# Shaping a minibinder against a DUF3997 protein

The starting design is a 64-residue, three-helix minibinder that lays its first two helices across strands and loops of a DUF3997 domain-containing protein from Sphingobacteriaceae.

Target: MNVLRWMCFCYLFITYSCSTSDYLHDLGDDYILISESNANQFISGPNDTTGNGLIPCTVERFEYDNAYIIAKQKDNPDCLPREDYASKEVKYWIIHKEKQVVYGPFDWETFMRKRDELGVSLSIGK

Starting design: SEEERVERFRRFFEKNKDQIFRIMGEPEKVLKLLKVLAQSFGLEPGSPAFEELAREGMEAFLAQ

Here is the predicted structure of the unmutated complex.
């Protein structure tokens, strides 16, 4: 039936117009941000073999330069697995890319102290 | 379900494969990332679906 095909075609247009934007962002030295959506994104790298991420879902903000990555992250119950969220606290992370060292999770005050100790020039807001 | 997880993987991969290939560049790094991605979508390492998706991704990389 032409009418039925036309109605199905309209449904396809509606569903496609609601599609989300997913992407990858190269952070250098084989570190990568993997984003299915703003609510489901994590940072992977050379020592991530499990898909949970070196900085786990969800990364809310990040900054990087040639030496470091810093990130603000908060556990999101919509990430997989959903049952494995432990805290509603905001967590902060630092990665030294060349040394392949992950520092964190930190609260804000510990993050700021560690950033100063390492000499990291990057900043993100609380 | 596993079928929904496979579909989500394939949709993500088809949209992003050119960037994955450019960023990683080398077969070993591409394979590692494909396995990380499959696990991030909840696929069990070593399962038939996991191995099939990793193989499909590598075949696409090597065919370019």
């Amino acid at each position: 039936m032409n009418v039925l095909r036309w109605m199905c075609f309209c449904y396809l247009f509606i569903t496609y117009s609601c599609s989300t934007s997913d992407y990858l962002h190269d952070l250098g030295d084989d570190y990568i941000l993997i984003s299915e959506s703003n609510a489901n994104q994590f940072i992977s790298g050379p020592n991530d073999t499990t898909g949970n991420g070196l900085i786990p879902c969800t990364v809310e903000r990040f900054e990087y330069d040639n030496a470091y990555i810093i990130a603000k992250q908060k556990d999101n119950p919509d990430c997989l697995p959903r049952e494995d969220y432990a805290s509603k606290e905001v967590k902060y992370w630092i990665i030294h890319k060349e040394k392949q060292v992950v520092y964190g999770p930190f609260d804000w005050e510990t993050f700021m102290r560690k950033r100063d100790e390492l000499g990291v020039s990057l900043s993100i807001g609380k | 379900s596993e079928e929904e997880r496979v579909e989500r993987f394939r949709r993500f991969f088809e949209k992003n494969k050119d960037q994955i290939f450019r960023i990683m560049g080398e077969p070993e790094k591409v394979l590692k990332l494909l396995k990380v991605l499959a696990q991030s979508f909840g696929l069990e390492p070593g399962s038939p679906a996991f191995e099939e998706l990793a193989r499909e991704g590598m075949e696409a990389f090597l065919a370019q």

Helix 1 covers target Tyr23 and Leu24, helix 2 covers target Ile34 and Phe42, and both reach target Ile32 and Glu36. All structures and binding effects here are computed, not measured. Swaps always name binder residues, and each variant is built from and compared with the running best.

## The helices over the strands

Q: Binder Arg8 forms a salt bridge with target Glu36, Phe12 rests on target Leu24 and Glu36, and Val36 meets target Phe42. What would you expect R8K, F12A and V36Y to do to binding?

A: Probably weaken it greatly. No reliable pose emerges. Lost aromatic packing or crowding by tyrosine could be responsible.

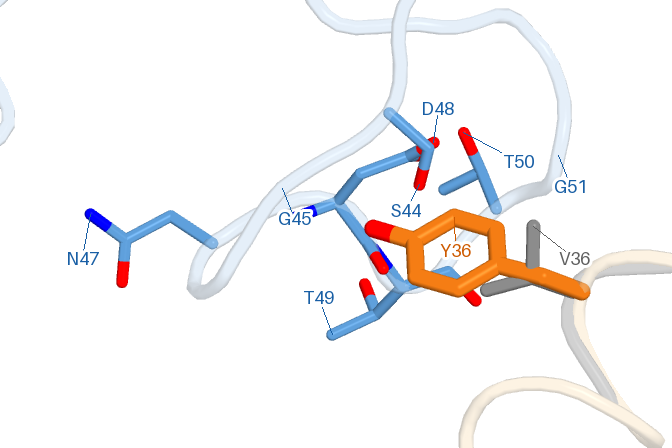
V36Y is overlaid on the earlier pose near target Ser44, Asp48 and Thr49, with the old side chain gray, the new orange and target residues blue. The close-ups each come from a single predicted structure, whose polar contacts are dashed; the description keeps to bonds found in a majority of the models.

Q: Binder Ile23 touches target Asp26 and Ile32, and Phe41 touches target Glu36. Should I expect I23T and F41T to boost binding?

A: No, expect a steep decline. The binder's placement becomes uncertain, perhaps because small, polar threonines supply too little nonpolar surface.

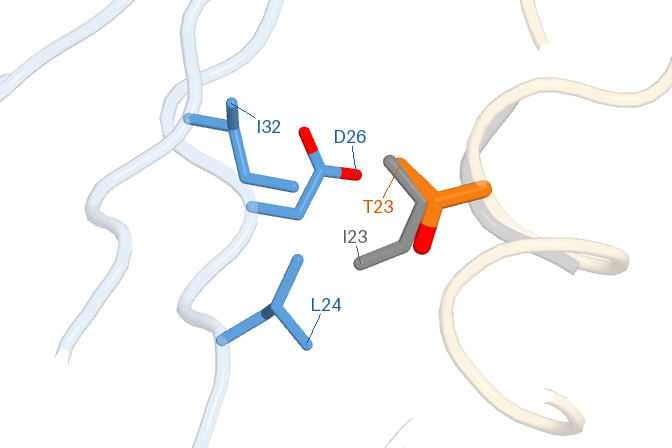
I23T is overlaid on the earlier pose beside target Leu24, Asp26 and Ile32.

Q: Binder Arg8 pairs with target Glu36, Leu33 touches target Ile32, and Gln39 meets target Thr50 and hydrogen-bonds to Thr49's backbone. Do R8L, L33Q and Q39D weaken or strengthen the association?

A: They are predicted to weaken it sharply, leaving no dependable pose. Removing a salt bridge and making a hydrophobic contact polar may both hurt.

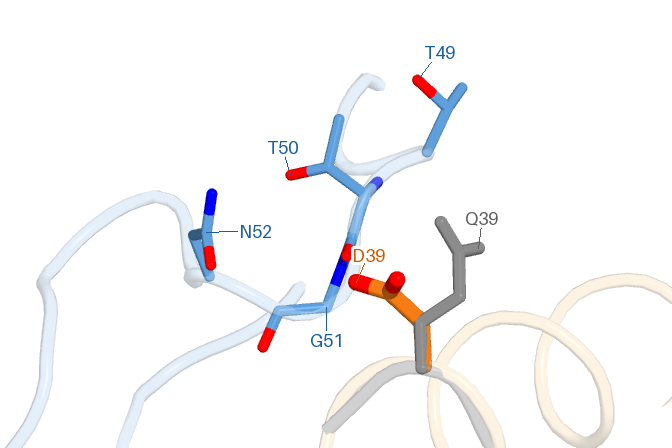
Q39D is overlaid on the earlier pose beside target Thr49 through Asn52.

Q: Binder Lys32 hydrogen-bonds to the target backbone at Gly45 and Asp48, while Leu33 meets target Ile32. What might K32F and L33K do?

A: Probably weaken binding severely. No convincing complex appears. Phenylalanine cannot donate those bonds, and lysine likely suits a nonpolar patch poorly.

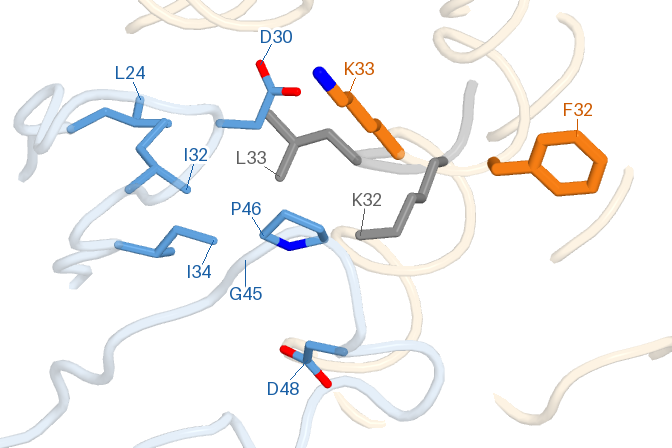
K32F and L33K are overlaid on the earlier pose near target Ile32, Ile34, Gly45 and Asp48.

Q: Binder Leu37 lies against target Ile34, while binder Asp18 and Ala38 lack lasting target contacts. Should I expect D18E, L37I and A38L to boost binding?

A: Yes, a boost is likely, and this becomes the running best. Ile37 still meets target Ile34 and the others stay off the interface, so the contacts leave the gain unexplained.

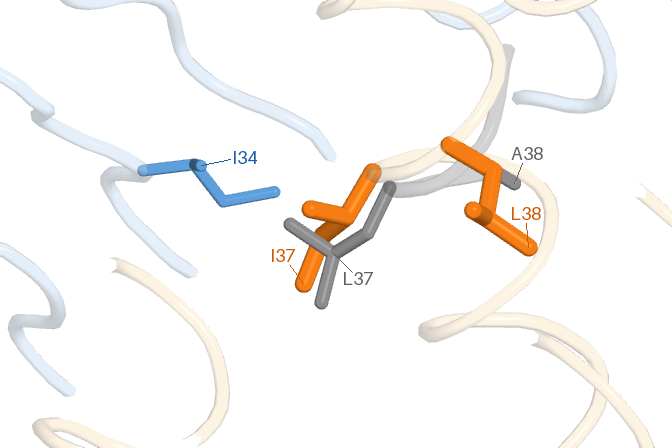
L37I and A38L are shown with target Ile34.

## The rim and the neighboring center

Q: Binder Gln19 touches target Leu24 and bonds to its backbone, Lys29 pairs with target Asp30, and Glu44 has no regular partner. Do Q19Y, K29L and E44Y weaken or strengthen the association?

A: They weaken it greatly in the prediction, and the binder sits differently. Tyr19 meets target Leu24 and Ile32, Leu29 meets target Thr49 and Thr50, and Tyr44 reaches target Asp78 and Arg82. The lost polar links may help set the original orientation.

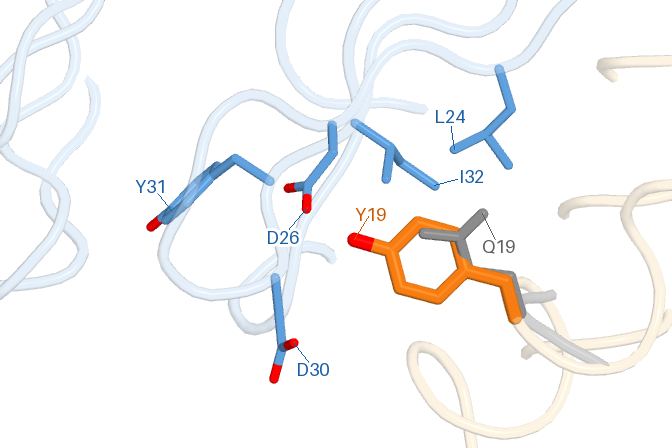
Q19Y is shown near target Leu24 and Ile32, with the old binder overlaid on the new pose.

Q: Binder Leu33 covers target Ile32 and Ile34, while binder Glu44 has no stable target contact. What would you expect from L33A and E44R?

A: Probably much weaker binding. The pose is unresolved, plausibly because alanine is too short to cover the isoleucines.

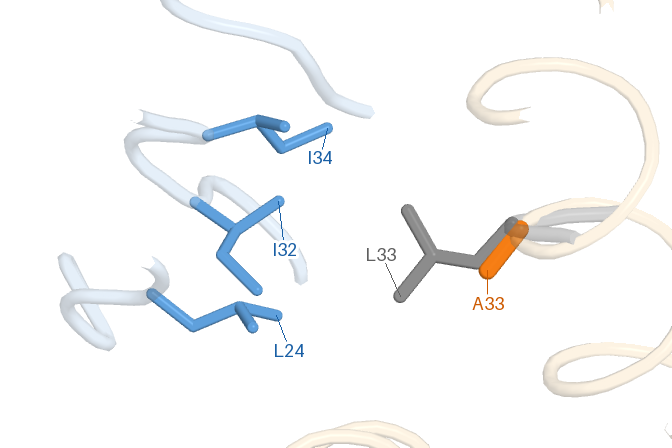
L33A is overlaid on the earlier pose beside target Leu24, Ile32 and Ile34.

Q: Binder Lys32 grazes the target loop from Gly45 to Asp48, and Val36 touches target Phe42, Asp48 and Thr49. Should I expect K32R and V36Q to boost binding?

A: No, expect little change, so the running best stays. Arg32 bonds to target Asp48's backbone. Gln36 keeps target Phe42 and bonds to target Ser44, Asp48 and Thr50's backbone. Helix 1 loses target Tyr23 while gaining other contacts, so the changes may cancel.

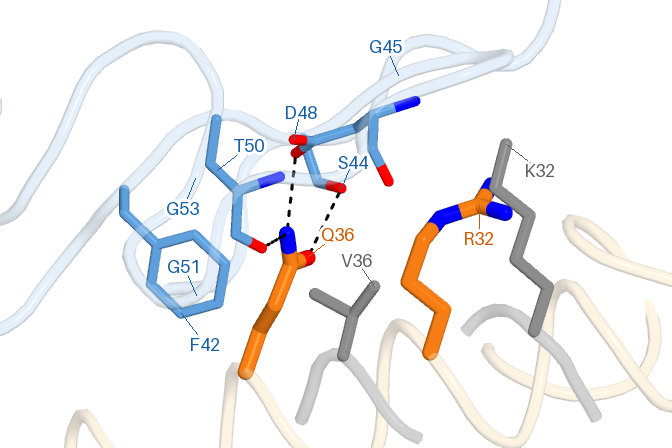
V36Q and K32R are shown with target Phe42, Ser44, Asp48 and Thr50.

Q: Binder Phe41 leans on target Glu36, and binder Leu62 lies outside the interface in helix 3. Do F41M and L62A weaken or strengthen the association?

A: They are predicted to strengthen it, and both carry forward. Met41 only brushes target Glu36, and binder Ser40 loses target Gly51. These contacts do not explain the improvement.

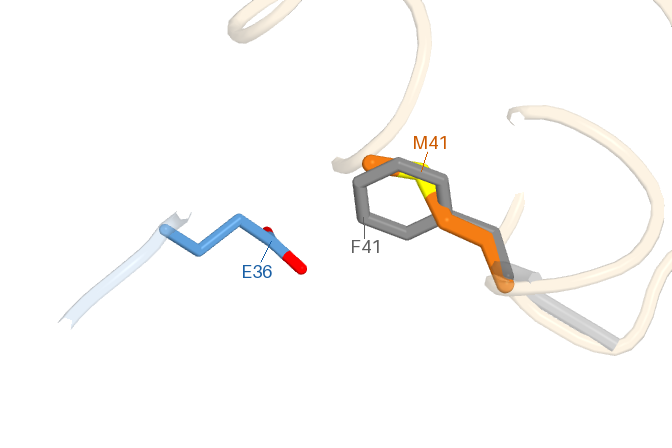
F41M is shown beside target Glu36.

## The target loops and adjoining strands

Q: Binder Lys15 touches and hydrogen-bonds to target Tyr23, and Gln39 rests on target Thr50. What might K15I and Q39N do to binding?

A: Probably weaken it. Ile15 keeps the packing without the bond, while Asn39 trades target Thr50 for bonds to target Asn52 and Gly51's backbone. New hydrogen bonds may not repay the cost of displacing water.

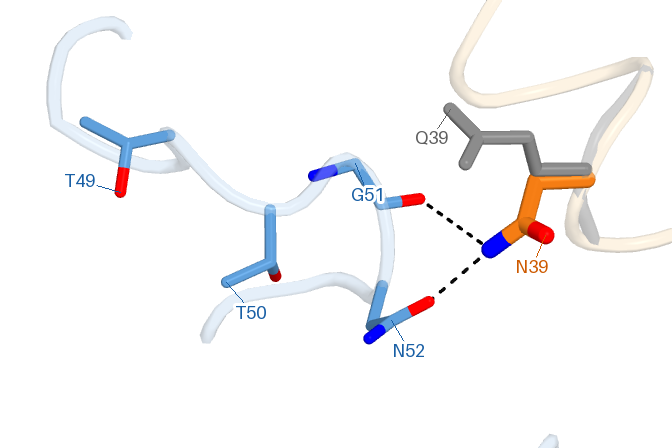
Q39N is shown beside target Thr49 through Asn52.

Q: Binder Gln19 skims target Leu24, and Gln39 meets target Thr50. Should I expect Q19E and Q39L to boost binding?

A: Yes, a boost is likely, giving a new running best. Both keep their partners, while binder Lys15 leaves target Tyr23 for the target backbone at Thr20 and Asp22. Leucine may suit threonine's methyl group, though neither swap is tested alone.

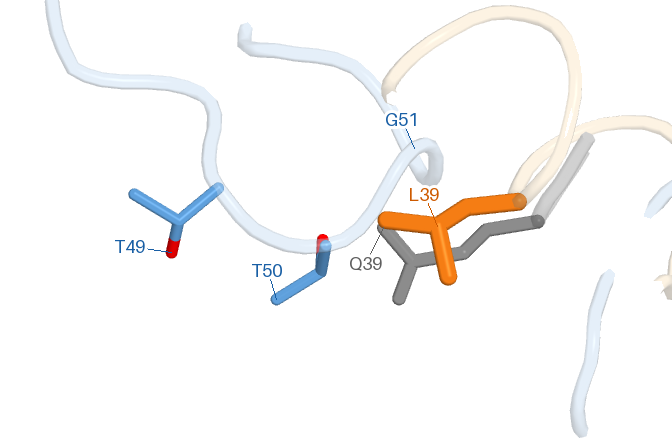
Q39L is shown with target Thr49, Thr50 and Gly51.

Q: Binder Val36 sits against target Phe42, and binder Arg11 has no persistent partner. Do R11L and V36W weaken or strengthen the association?

A: They weaken the modelled association greatly. No trustworthy pose remains, suggesting that tryptophan is too bulky beside the target loop.

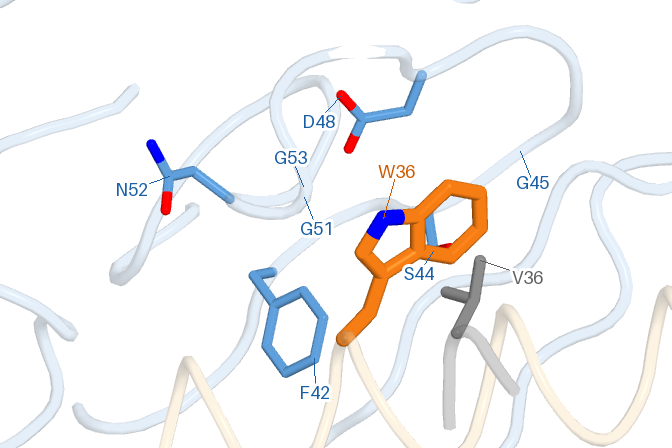
V36W is shown near target Phe42, Ser44 and Asp48.

Q: Binder Phe12 touches target Asp22, Leu24 and Glu36, Glu19 grazes target Leu24, and Leu33 covers target Ile32 and Ile34. What would you expect from F12T, E19M and L33W?

A: Probably far weaker binding. The binder finds no clear placement. Threonine may leave a gap while tryptophan overfills the center.

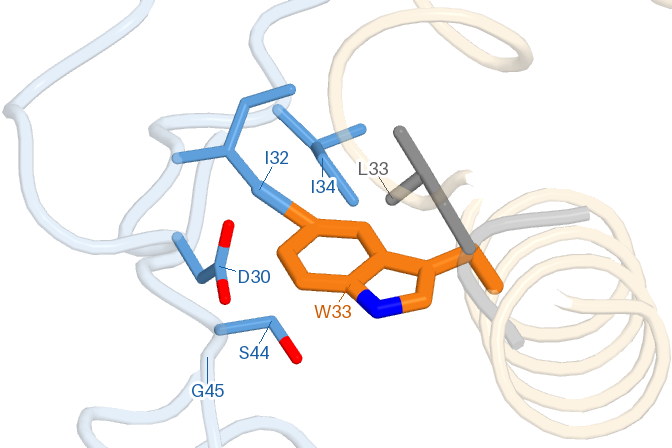
L33W is shown near target Ile32, Ile34 and Ser44.

Q: Binder Lys15 bonds to the target backbone at Ser19, Thr20 and Asp22, and Asn16 touches target Tyr23 and Leu24. Should I expect K15L and N16V to boost binding?

A: No, expect a large decline. The pose shifts, with Leu15 brushing target Asp48 and Val16 meeting target Phe42. Losing lysine's bonds may let helix 1 slide.

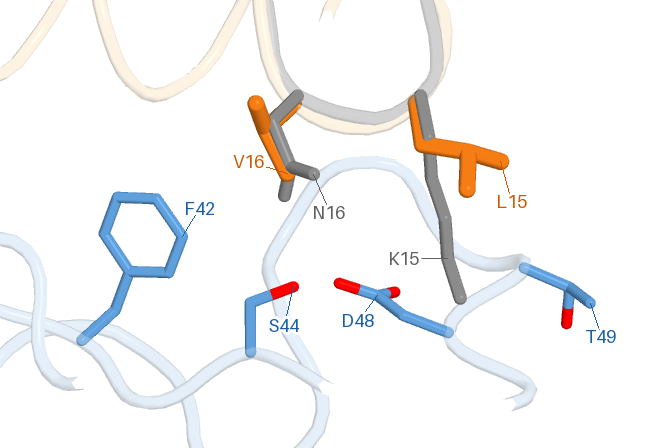
K15L and N16V are shown near target Phe42 and Asp48, with the old binder overlaid on the new pose.

Q: Binder Lys15 holds that same backbone stretch, Ile20 touches target Leu24, and Met41 skims target Glu36. Do K15Q, I20L and M41N weaken or strengthen the association?

A: They are computed to weaken it. Gln15 bonds only to target Asp22's backbone, Leu20 and Asn41 keep the old contacts, and binder Lys32 loses its loop bonds. Looser anchoring at both loops is a plausible cause.

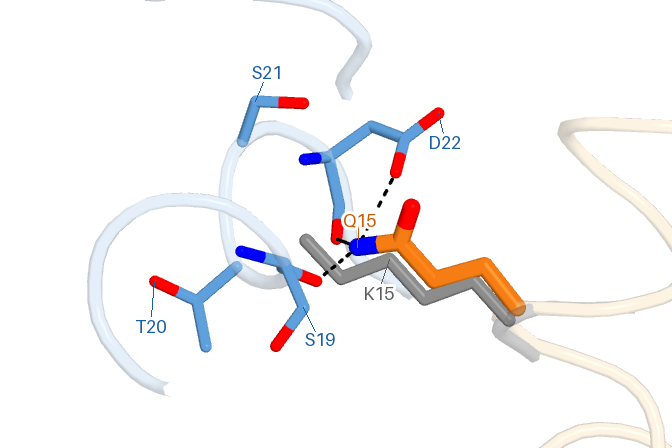
K15Q is shown beside target Ser19 through Asp22.

Q: Binder Ile20 rests on target Leu24, and Leu39 on target Thr50. What might I20K and L39E do to binding?

A: Probably weaken it drastically. No credible pose results, perhaps because both swaps put charge into nonpolar contacts.

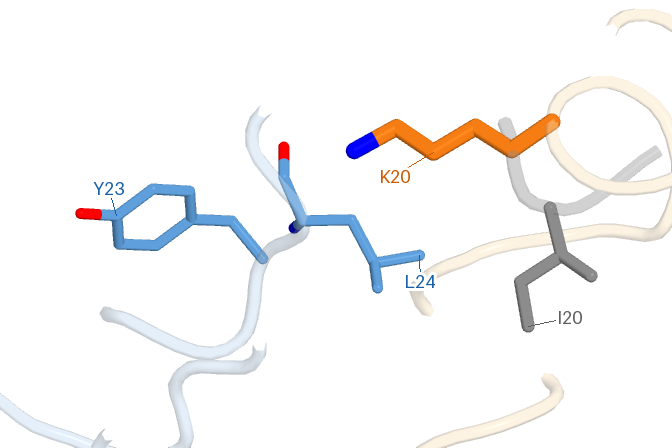
I20K is overlaid on the earlier pose beside target Tyr23 and Leu24.

Q: Binder Arg8 pairs with target Glu36, while Lys32 touches target Pro46 and bonds to the target backbone at Gly45 and Asp48. Should I expect R8A and K32R to boost binding?

A: No, expect a decline. Arg32 keeps the backbone bonds and adds a bond to target Ser44, but binder Ala8 and Phe12 both lose target Glu36. The missing salt bridge seems the likelier cause.

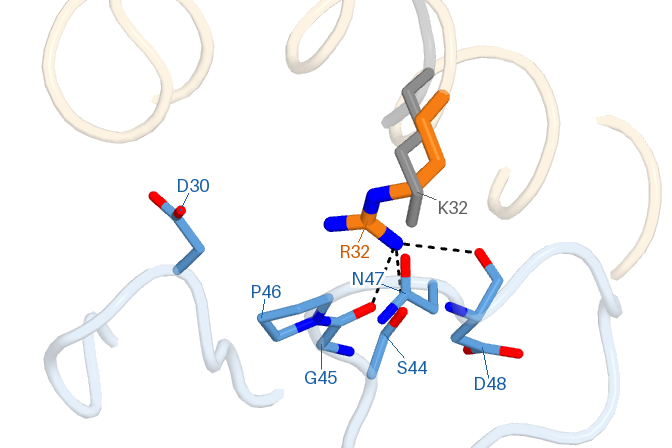
K32R is shown with target Ser44, Gly45 and Asp48.

## The whole interface

The best design carries D18E, Q19E, L37I, A38L, Q39L, F41M and L62A. It is predicted to bind far better than the start, with a confidently modelled interface.

Final design: SEEERVERFRRFFEKNKEEIFRIMGEPEKVLKLLKVILLSMGLEPGSPAFEELAREGMEAFAAQ

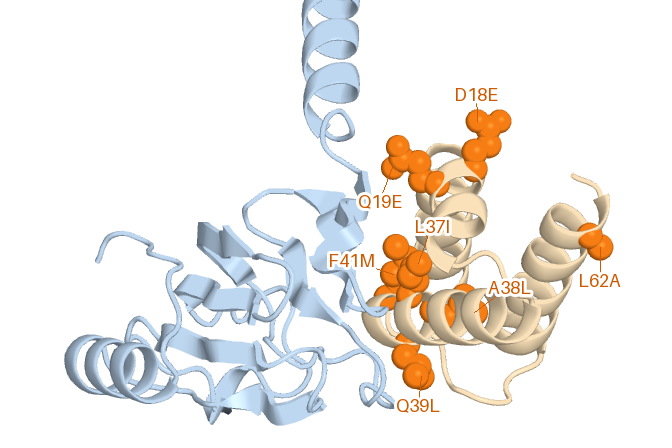
The final complex shows the target in pale blue, the binder in pale orange and side chains changed from the start as orange spheres.

Because swaps come in groups, preferences at single positions are inferences. The predictions favor a hydrophobic center: binder Phe12 and Ile20 on target Leu24, and medium aliphatic side chains at binder positions 23, 33 and 37 over target Ile32 and Ile34. They also favor nonpolar Leu39 and Met41 on the binder, and a modestly sized residue at 36 against target Phe42.

Around that center, they favor positive charges: binder Arg8 and Lys29 facing target Glu36 and Asp30 respectively, and binder Lys15 and Lys32 bonding to target loop backbones. They argue against removing those anchors, shrinking binder Phe12, placing large aromatics at 33 or 36, or making the center's aliphatic residues tiny or charged.